Biochemist: The target is a TlpA disulfide reductase family protein from Kineosporia.

Target sequence: MNDASARTLRLAPALSADRWFNTPRPLTAADLDGKVVLLYAFQMLCPLCVHEATPLVNRVHRLTRDRPGIEVVGLHTVFENHEAMGPQALAGYLGSAGVRFPVGVDRHEPGHDAPVTMRRLQLIGTPSFVPVDRQGVVRDRIFGVLSEQALISRLERMQAEAG

Starting minibinder: MRSSSGYFLSVRMGPEGDRMKLEIRTSNPRVVRIIEALAREFEREKGARFTVERVNGKDVVKIVFRNRRDAKEFIRELAERLYAEAER

Predicted starting complex, target first:
Amino acid sequence: MNDASARTLRLAPALSADRWFNTPRPLTAADLDGKVVLLYAFQMLCPLCVHEATPLVNRVHRLTRDRPGIEVVGLHTVFENHEAMGPQALAGYLGSAGVRFPVGVDRHEPGHDAPVTMRRLQLIGTPSFVPVDRQGVVRDRIFGVLSEQALISRLERMQAEAG
Amino acid sequence: MRSSSGYFLSVRMGPEGDRMKLEIRTSNPRVVRIIEALAREFEREKGARFTVERVNGKDVVKIVFRNRRDAKEFIRELAERLYAEAER
């Protein structure tokens, strides 16, 4: 994070999801309090998501899932091809892609192609990686490509921060 | 930026022979202009090539880079420019 001091984004007021997979109940901002969160915004039909980002996030999740202070959360931020990416299709994709981290469906509003969380966080597309610190502050919005080791190191550093 | 329709983009990356290709789809003309400006820089400095075509109501910018590292650098720099544009 190295930017506009007047533009601090926070996860809790931004997050709005309607349907959750891979979790016993819908996740809330309270469930994420005090944790480092990697929010992964994706679309099941986005080629870079399918071929590179989801496999990367699966690996990050496997490496971090036994750490109580780090949470990986996926968000299906559908901004195009809406009829092809409904919840039933998403369920099939998550199964075939081996996704085990919680995934929410970003909420849509009439008059907008892009869903609510995507708009509130000002994401520019998919895939996007959004590391969030233990105070709920969005530290970055990384579009497209990412080093797995760099991401893991960042999550670990944020977890270790005094706070 | 914005909640305006078409600001958002999707990306495909894959090999083309010995090189690396990006395909970037968007319906926002301002985003296309930013992509083109950056692509021209990569043409001059890194030997990239690009074309712009319209497919199914969206502009598709296809950029071919010498290697994967340049393609990744392009994506990173593009994101920086788009985020800067959104803050004006």
């Amino acid at each position: 994070m190295n930017d506009a001091s007047a533009r601090t984004l926070r996860l809790a007021p931004a997050l709005s999801a309607d349907r959750w997979f891979n979790t016993p109940r819908p996740l809330t901002a309270a469930d994420l309090d005090g944790k480092v969160v990697l929010l992964y915004a994706f679309q099941m039909l986005c080629p870079l998501c399918v071929h590179e980002a989801t496999p990367l996030v699966n690996r990050v999740h496997r490496l971090t899932r036994d750490r109580p202070g780090i949470e990986v959360v996926g968000l299906h931020t559908v901004f195009e091809n809406h009829e092809a990416m409904g919840p039933q299709a998403l369920a099939g994709y998550l199964g075939s892609a081996g996704v085990r981290f919680p995934v929410g469906v970003d909420r849509h509003e009439p008059g907008h192609d892009a869903p609510v969380t995507m708009r509130r966080l000002q994401l520019i597309g998919t895939p996007s990686f959004v590391p969030v610190d233990r105070q709920g502050v969005v530290r970055d919005r990384i579009f497209g490509v990412l080093s797995e080791q760099a991401l893991i190191s960042r999550l670990e550093r944020m977890q270790a921060e005094a706070g | 930026m914005r909640s305006s329709s078409g600001y958002f983009l999707s990306v495909r990356m894959g090999p083309e022979g010995d090189r690396m290709k990006l395909e970037i789809r968007t319906s926002n003309p301002r985003v296309v202009r930013i992509i083109e400006a950056l692509a021209r820089e990569f043409e001059r400095e890194k030997g990239a090539r690009f074309t712009v075509e319209r497919v199914n109501g969206k502009d598709v910018v296809k950029i071919v880079f010498r290697n994967r590292r340049d393609a990744k650098e392009f994506i990173r720099e593009l994101a920086e420019r788009l985020y800067a544009e959104a803050e004006r």

Structural biologist: All structures and outcomes here are computed predictions, untested by experiment.

Biochemist: Does the binder gain or lose affinity with phenylalanine 8 to leucine?

Structural biologist: It gains predicted affinity, and this mutant becomes the template for further substitutions. In the binder's loop, Phe8 rests against target Phe79, Ala114, Met118, Leu123 and Ile124. Leucine keeps only Phe79, Met118 and Ile124, so fit may matter more than bulk. Elsewhere, binder Ser4 meets target Gln122 and binder Lys72 pairs with target Glu52, while binder Lys58 loses its salt bridge to target Glu80.

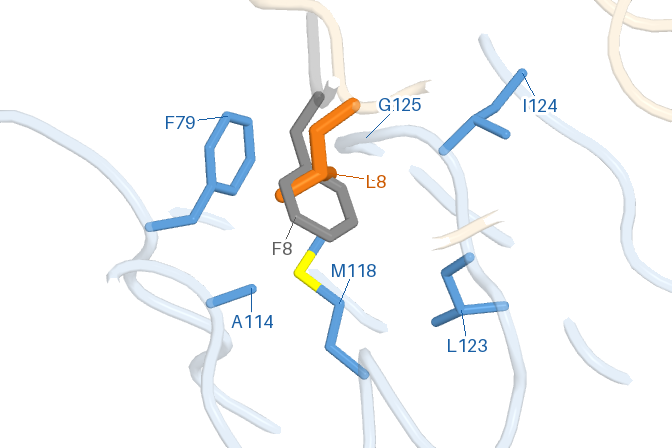
Phenylalanine 8 to leucine, with the old side chain gray, the new orange, and target residues including Phe79, Met118 and Ile124 blue. In every panel, a dashed line is a polar contact in that particular model; a bond that most other predictions lack is treated as absent in the text.

Biochemist: Which way does affinity move with arginine 68 to proline and tyrosine 83 to glutamine?

Structural biologist: Sharply downward in the prediction, with no reliable binding arrangement. The binder's second helix gives up Arg68's salt bridge to target Glu52 and Tyr83's packing against target Ile124 and Arg141. Proline may also disturb the helix.

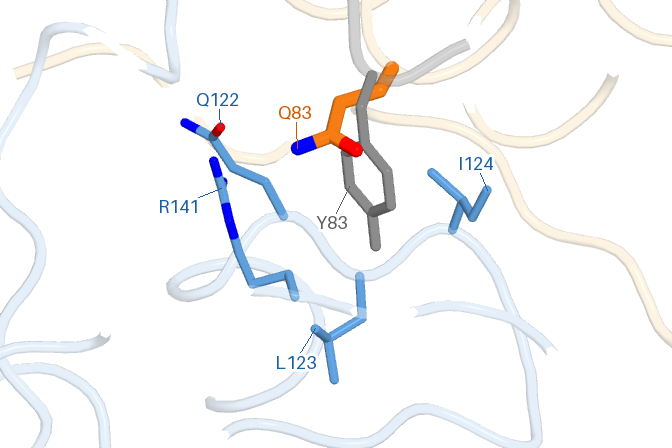
Tyrosine 83 to glutamine, beside target Ile124 and Arg141.

Biochemist: Is binding more or less avid with leucine 9 to tyrosine, tyrosine 83 to histidine and glutamate 87 to glutamine?

Structural biologist: Far less avid, as modelled, and the binder's placement is uncertain. Template Leu9 touches target Phe143 and hydrogen-bonds to target Ile124, backbone to backbone. Tyrosine might crowd that spot, while histidine shrinks ring 83 and glutamine removes the charge pairing with target Arg141.

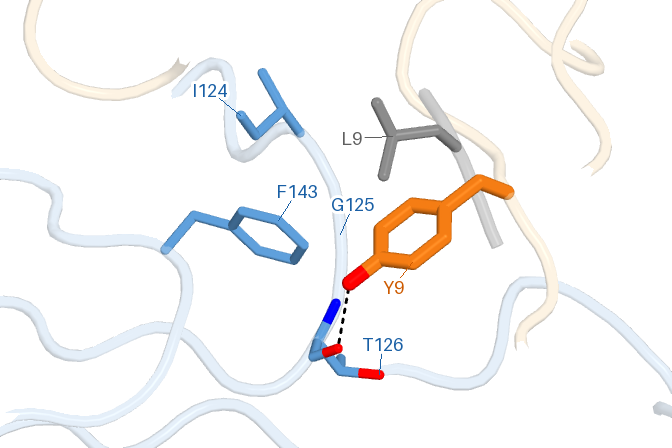
Leucine 9 to tyrosine, near target Ile124 and Phe143.

Biochemist: Does a mutant with serine 5 to proline, tyrosine 7 to proline, isoleucine 75 to asparagine and glutamate 87 to isoleucine bind less well?

Structural biologist: Yes, much less well by prediction, without a dependable docking. Template Ser5 touches target Arg119, Ile75 covers target Phe143, and Glu87 pairs with target Arg141. Lost hydrophobic cover, lost charge or a stiffened loop could each contribute.

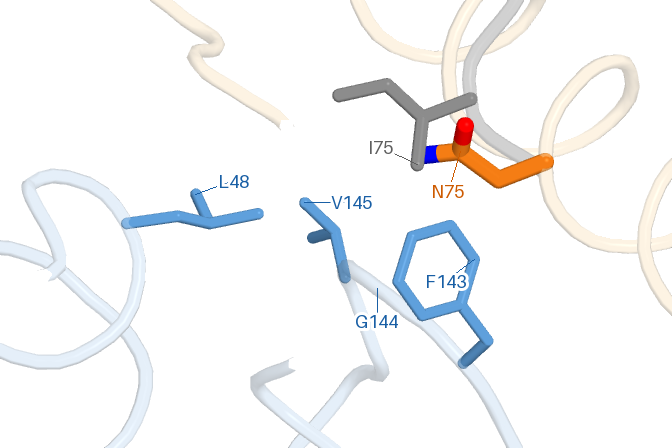
Isoleucine 75 to asparagine, near target Leu48 and Phe143.

Biochemist: Is affinity gained or lost with serine 10 to glycine, tyrosine 83 to valine and glutamate 87 to alanine?

Structural biologist: Much predicted affinity is lost, and no convincing complex emerges. The substitutions remove the hydroxyl that can bond to target Glu80, the ring against target Ile124 and the charge facing target Arg141.

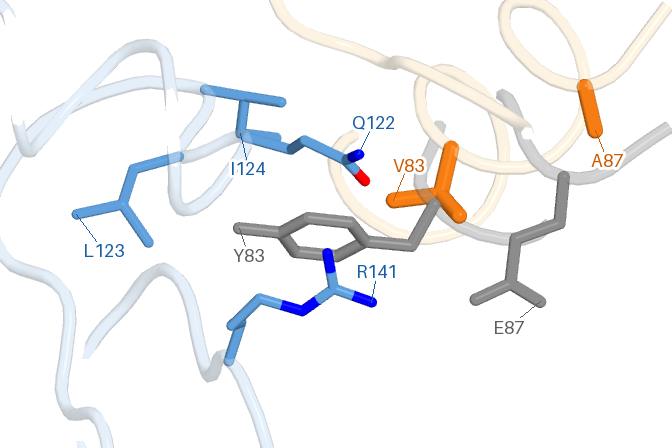
Tyrosine 83 to valine and glutamate 87 to alanine, by target Ile124 and Arg141.

Biochemist: Where does affinity go with leucine 8 to glutamate and lysine 72 to glutamate?

Structural biologist: Steeply downward, as computed, and the binder shifts. Its Glu8 touches target Phe79 and Ala114 but abandons Met118 and Ile124. Its Glu72 loses the bridge to target Glu52 and only grazes Val145. Carboxylates probably suit neither the greasy patch nor the acidic neighbour.

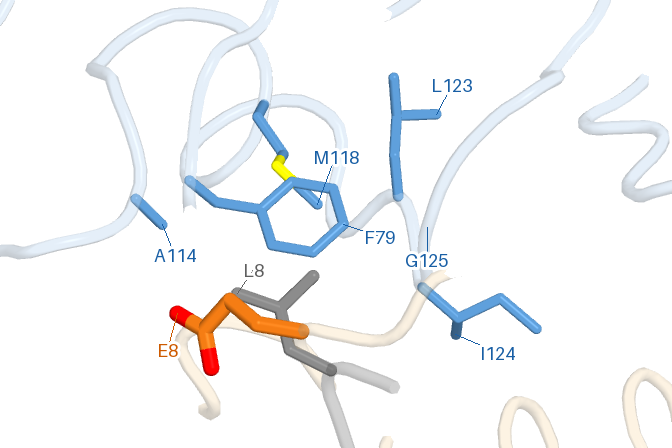
Leucine 8 to glutamate, among target Phe79, Ala114 and Met118.

Biochemist: Does leucine 82 to phenylalanine weaken binding?

Structural biologist: Yes, predicted binding is far weaker. Either side chain touches target Ile124, but the mutant loses Ser4's contact with target Gln122 and Lys72's bridge to target Glu52. Perhaps the larger ring nudges the binder out of position.

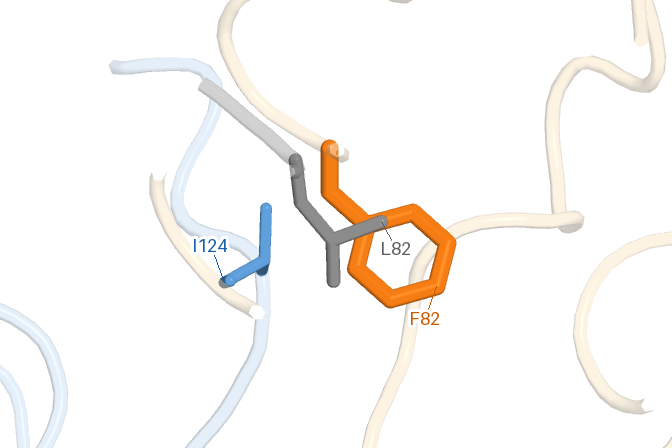
Leucine 82 to phenylalanine, beside target Ile124.

Biochemist: With leucine 9 to isoleucine, methionine 13 to arginine and alanine 79 to lysine, does it bind more or less avidly?

Structural biologist: Much less avidly, the prediction says, with no trustworthy placement. Template Met13 lies against target Leu48, and Leu9 and Ala79 against target Phe143. Long, charged side chains plausibly suit these nonpolar surfaces poorly.

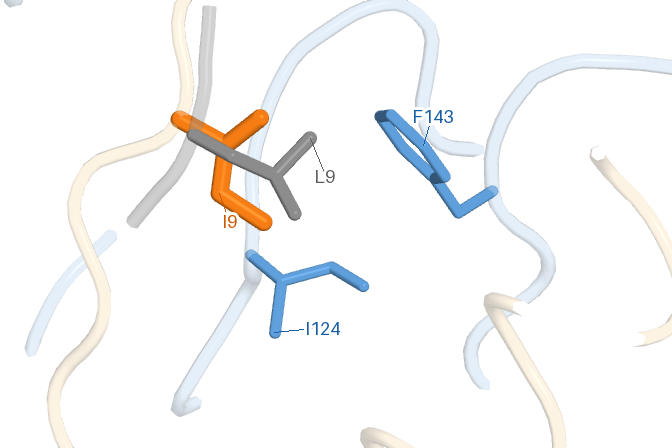
Leucine 9 to isoleucine, overlaid on the template's pose near target Ile124 and Phe143.

Biochemist: Do tyrosine 7 to arginine and leucine 9 to isoleucine bring a gain or a loss?

Structural biologist: A gain in predicted affinity, and both enter the template. Binder Arg7 lies against target Ile124, which tyrosine only brushed. Binder Ile9 preserves the backbone bond to target Ile124 and the contact with Phe143. Its acceptance here suggests the previous mutant suffered from its added charges.

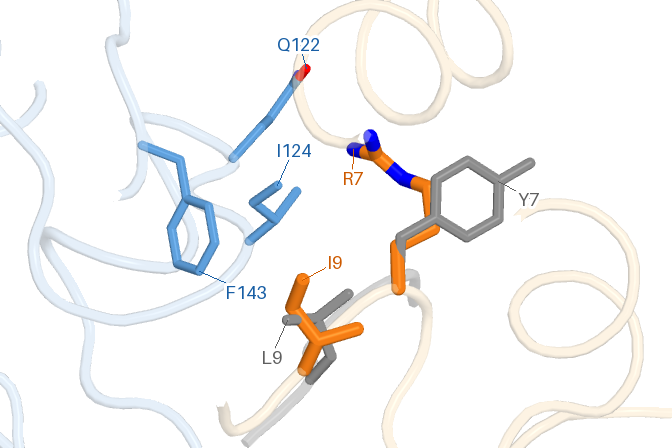
Tyrosine 7 to arginine and leucine 9 to isoleucine, with target Gln122, Ile124 and Phe143.

Biochemist: Which way does affinity move with valine 32 to alanine, tyrosine 83 to asparagine and glutamate 87 to aspartate?

Structural biologist: Far downward, as modelled. Binder Asn83 leaves target Ile124 and Arg141 for Ile142 and Phe143, bonding to the latter's backbone, and binder Asp87 scarcely reaches target Arg141. Binder Arg68 loses its salt bridge, and position 32 has no steady contact either way. The new contacts apparently cannot repay the losses.

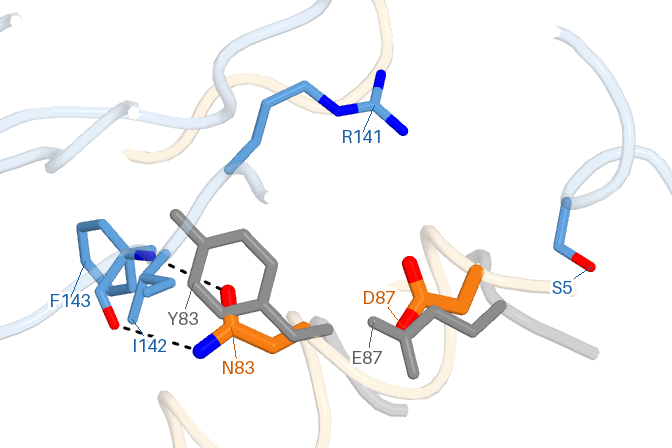
Tyrosine 83 to asparagine and glutamate 87 to aspartate near target Arg141 and Phe143, with the old binder overlaid on the new pose.

Biochemist: Does it bind less well with isoleucine 75 to arginine and leucine 82 to threonine?

Structural biologist: Yes, far less well in the prediction, and the docking is unresolved. The template's side chains cover target Phe143 and Ile124 respectively, a job that more polar replacements probably do badly.

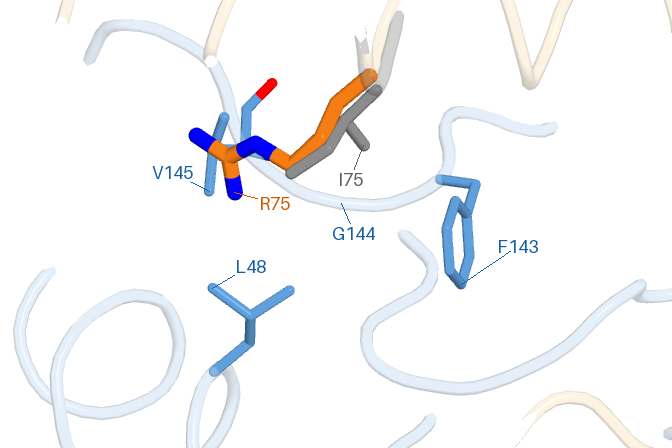
Isoleucine 75 to arginine, superimposed on the template's pose by target Leu48 and Phe143.

Biochemist: Is binding more or less avid with isoleucine 9 to proline, leucine 82 to isoleucine and tyrosine 83 to leucine?

Structural biologist: Far less avid, as computed, with no reliable complex. All three template residues contact target Ile124. Proline lacks an amide hydrogen and could disrupt the backbone pairing, though its effect is not isolated.

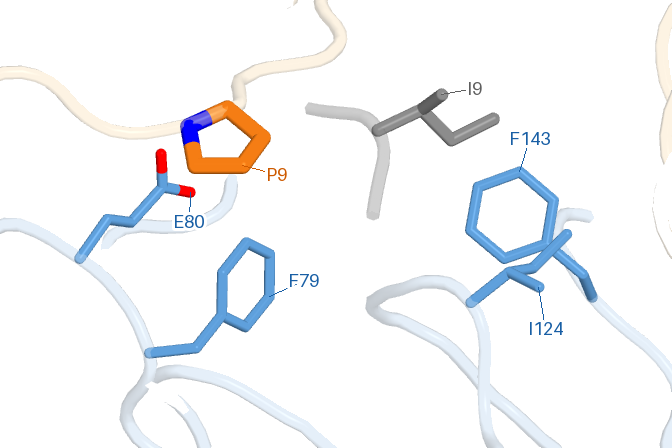
Isoleucine 9 to proline, overlaid on the template's pose near target Ile124 and Phe143.

Biochemist: Does it gain or lose affinity with valine 11 to isoleucine and methionine 13 to arginine?

Structural biologist: It loses heavily in predicted affinity and cannot be placed with confidence. Both template strand residues touch target Leu48, and Val11 also meets target Phe143. Arginine 13 is again suspect, but extra bulk at 11 could matter too.

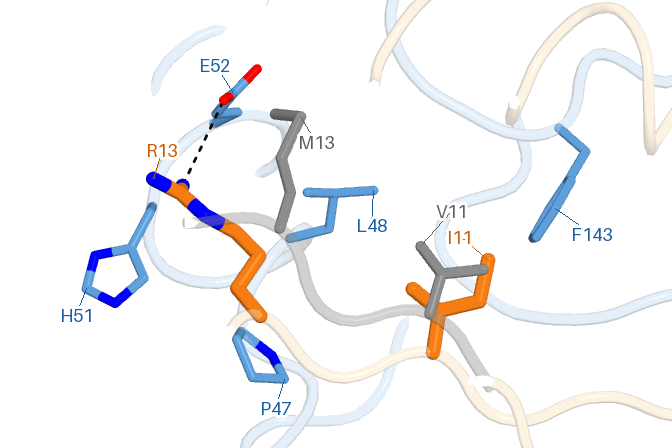
Valine 11 to isoleucine and methionine 13 to arginine, around target Leu48 and Phe143.

Biochemist: Where does affinity go with glycine 6 to asparagine, alanine 79 to glycine and glutamate 87 to aspartate?

Structural biologist: Upward in the prediction, so the template takes all three. Binder Asp87 keeps the bridge to target Arg141, Gly79 only skims target Ile124 and Phe143, and Asn6 makes no lasting contact. Binder Arg76 gains target Ile142 and Gly144, while binder residues 7, 11 and 12 shed contacts. Glycine may let the helix settle differently.

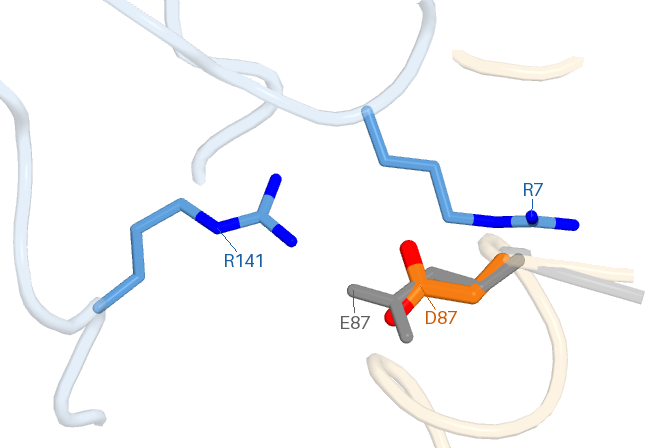
Glutamate 87 to aspartate, beside target Arg7 and Arg141.

Biochemist: Does the alanine 86 to glutamine mutant bind less well?

Structural biologist: No, about as well by prediction, so the template keeps alanine. Glutamine adds a hydrogen bond to target Gln122 where alanine has no steady contact, but that bond may merely replace one with water.

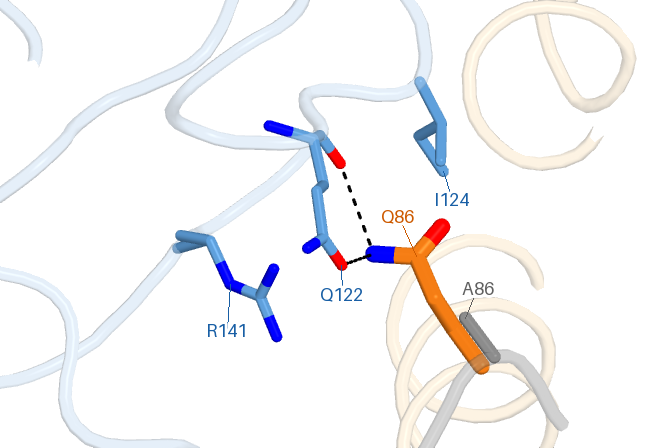
Alanine 86 to glutamine, near target Gln122.

Biochemist: Is binding more or less avid with glutamate 36 to leucine, aspartate 59 to serine, arginine 76 to asparagine and leucine 82 to valine?

Structural biologist: More avid, as modelled, and all four are kept. Binder Asn76 trades arginine's packing along target Ile142, Gly144, Val145 and Leu146 for a hydrogen bond to target Phe143's backbone. Binder Val82 still touches target Ile124, while positions 36 and 59 have no steady target contact. No one substitution can take the credit.

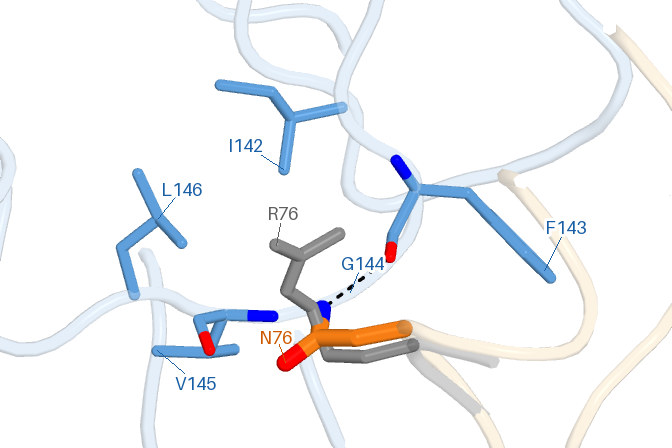
Arginine 76 to asparagine, alongside target Ile142 through Leu146.

Biochemist: Which design is best overall?

Structural biologist: That mutant, which has a confidently modelled interface and is predicted to bind far better than the start.

Final sequence: MRSSSNRLISVRMGPEGDRMKLEIRTSNPRVVRIILALAREFEREKGARFTVERVNGKSVVKIVFRNRRDAKEFINELGERVYAEADR

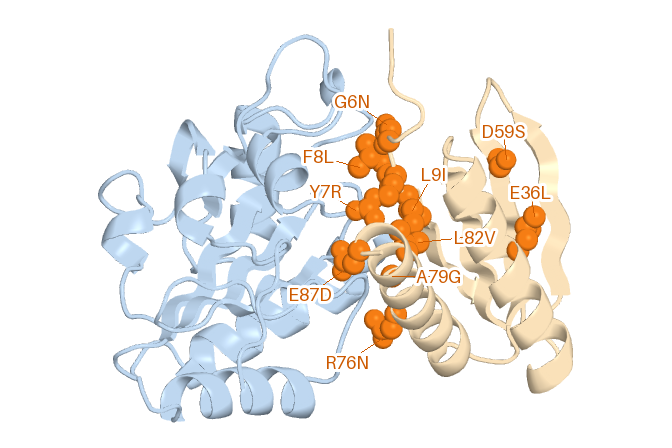
The final complex, with the target pale blue, the binder pale orange and side chains that differ from the start as orange spheres.

Biochemist: What does this target want from a binder?

Structural biologist: The predictions favor hydrophobic cover for target Ile124 and Phe143, supplied by binder Ile9, Val11, Ile75, Val82 and Tyr83, with backbone pairing at position 9. Binder Leu8 suits the target's Phe79 and Met118 patch, and binder Met13 covers target Leu48.

Around that core they favor polar partners: binder Ser10 for target Glu80, Arg68 and Lys72 for target Glu52, Asn76 for target Phe143's backbone, and an acid at 87 for target Arg141.

They disfavor phenylalanine at binder position 82. On the weaker evidence of combined substitutions, they also disfavor replacing Tyr83, prolines in the contact loop, removing the salt-bridging charges, and adding charge at 8, 13, 75 or 79.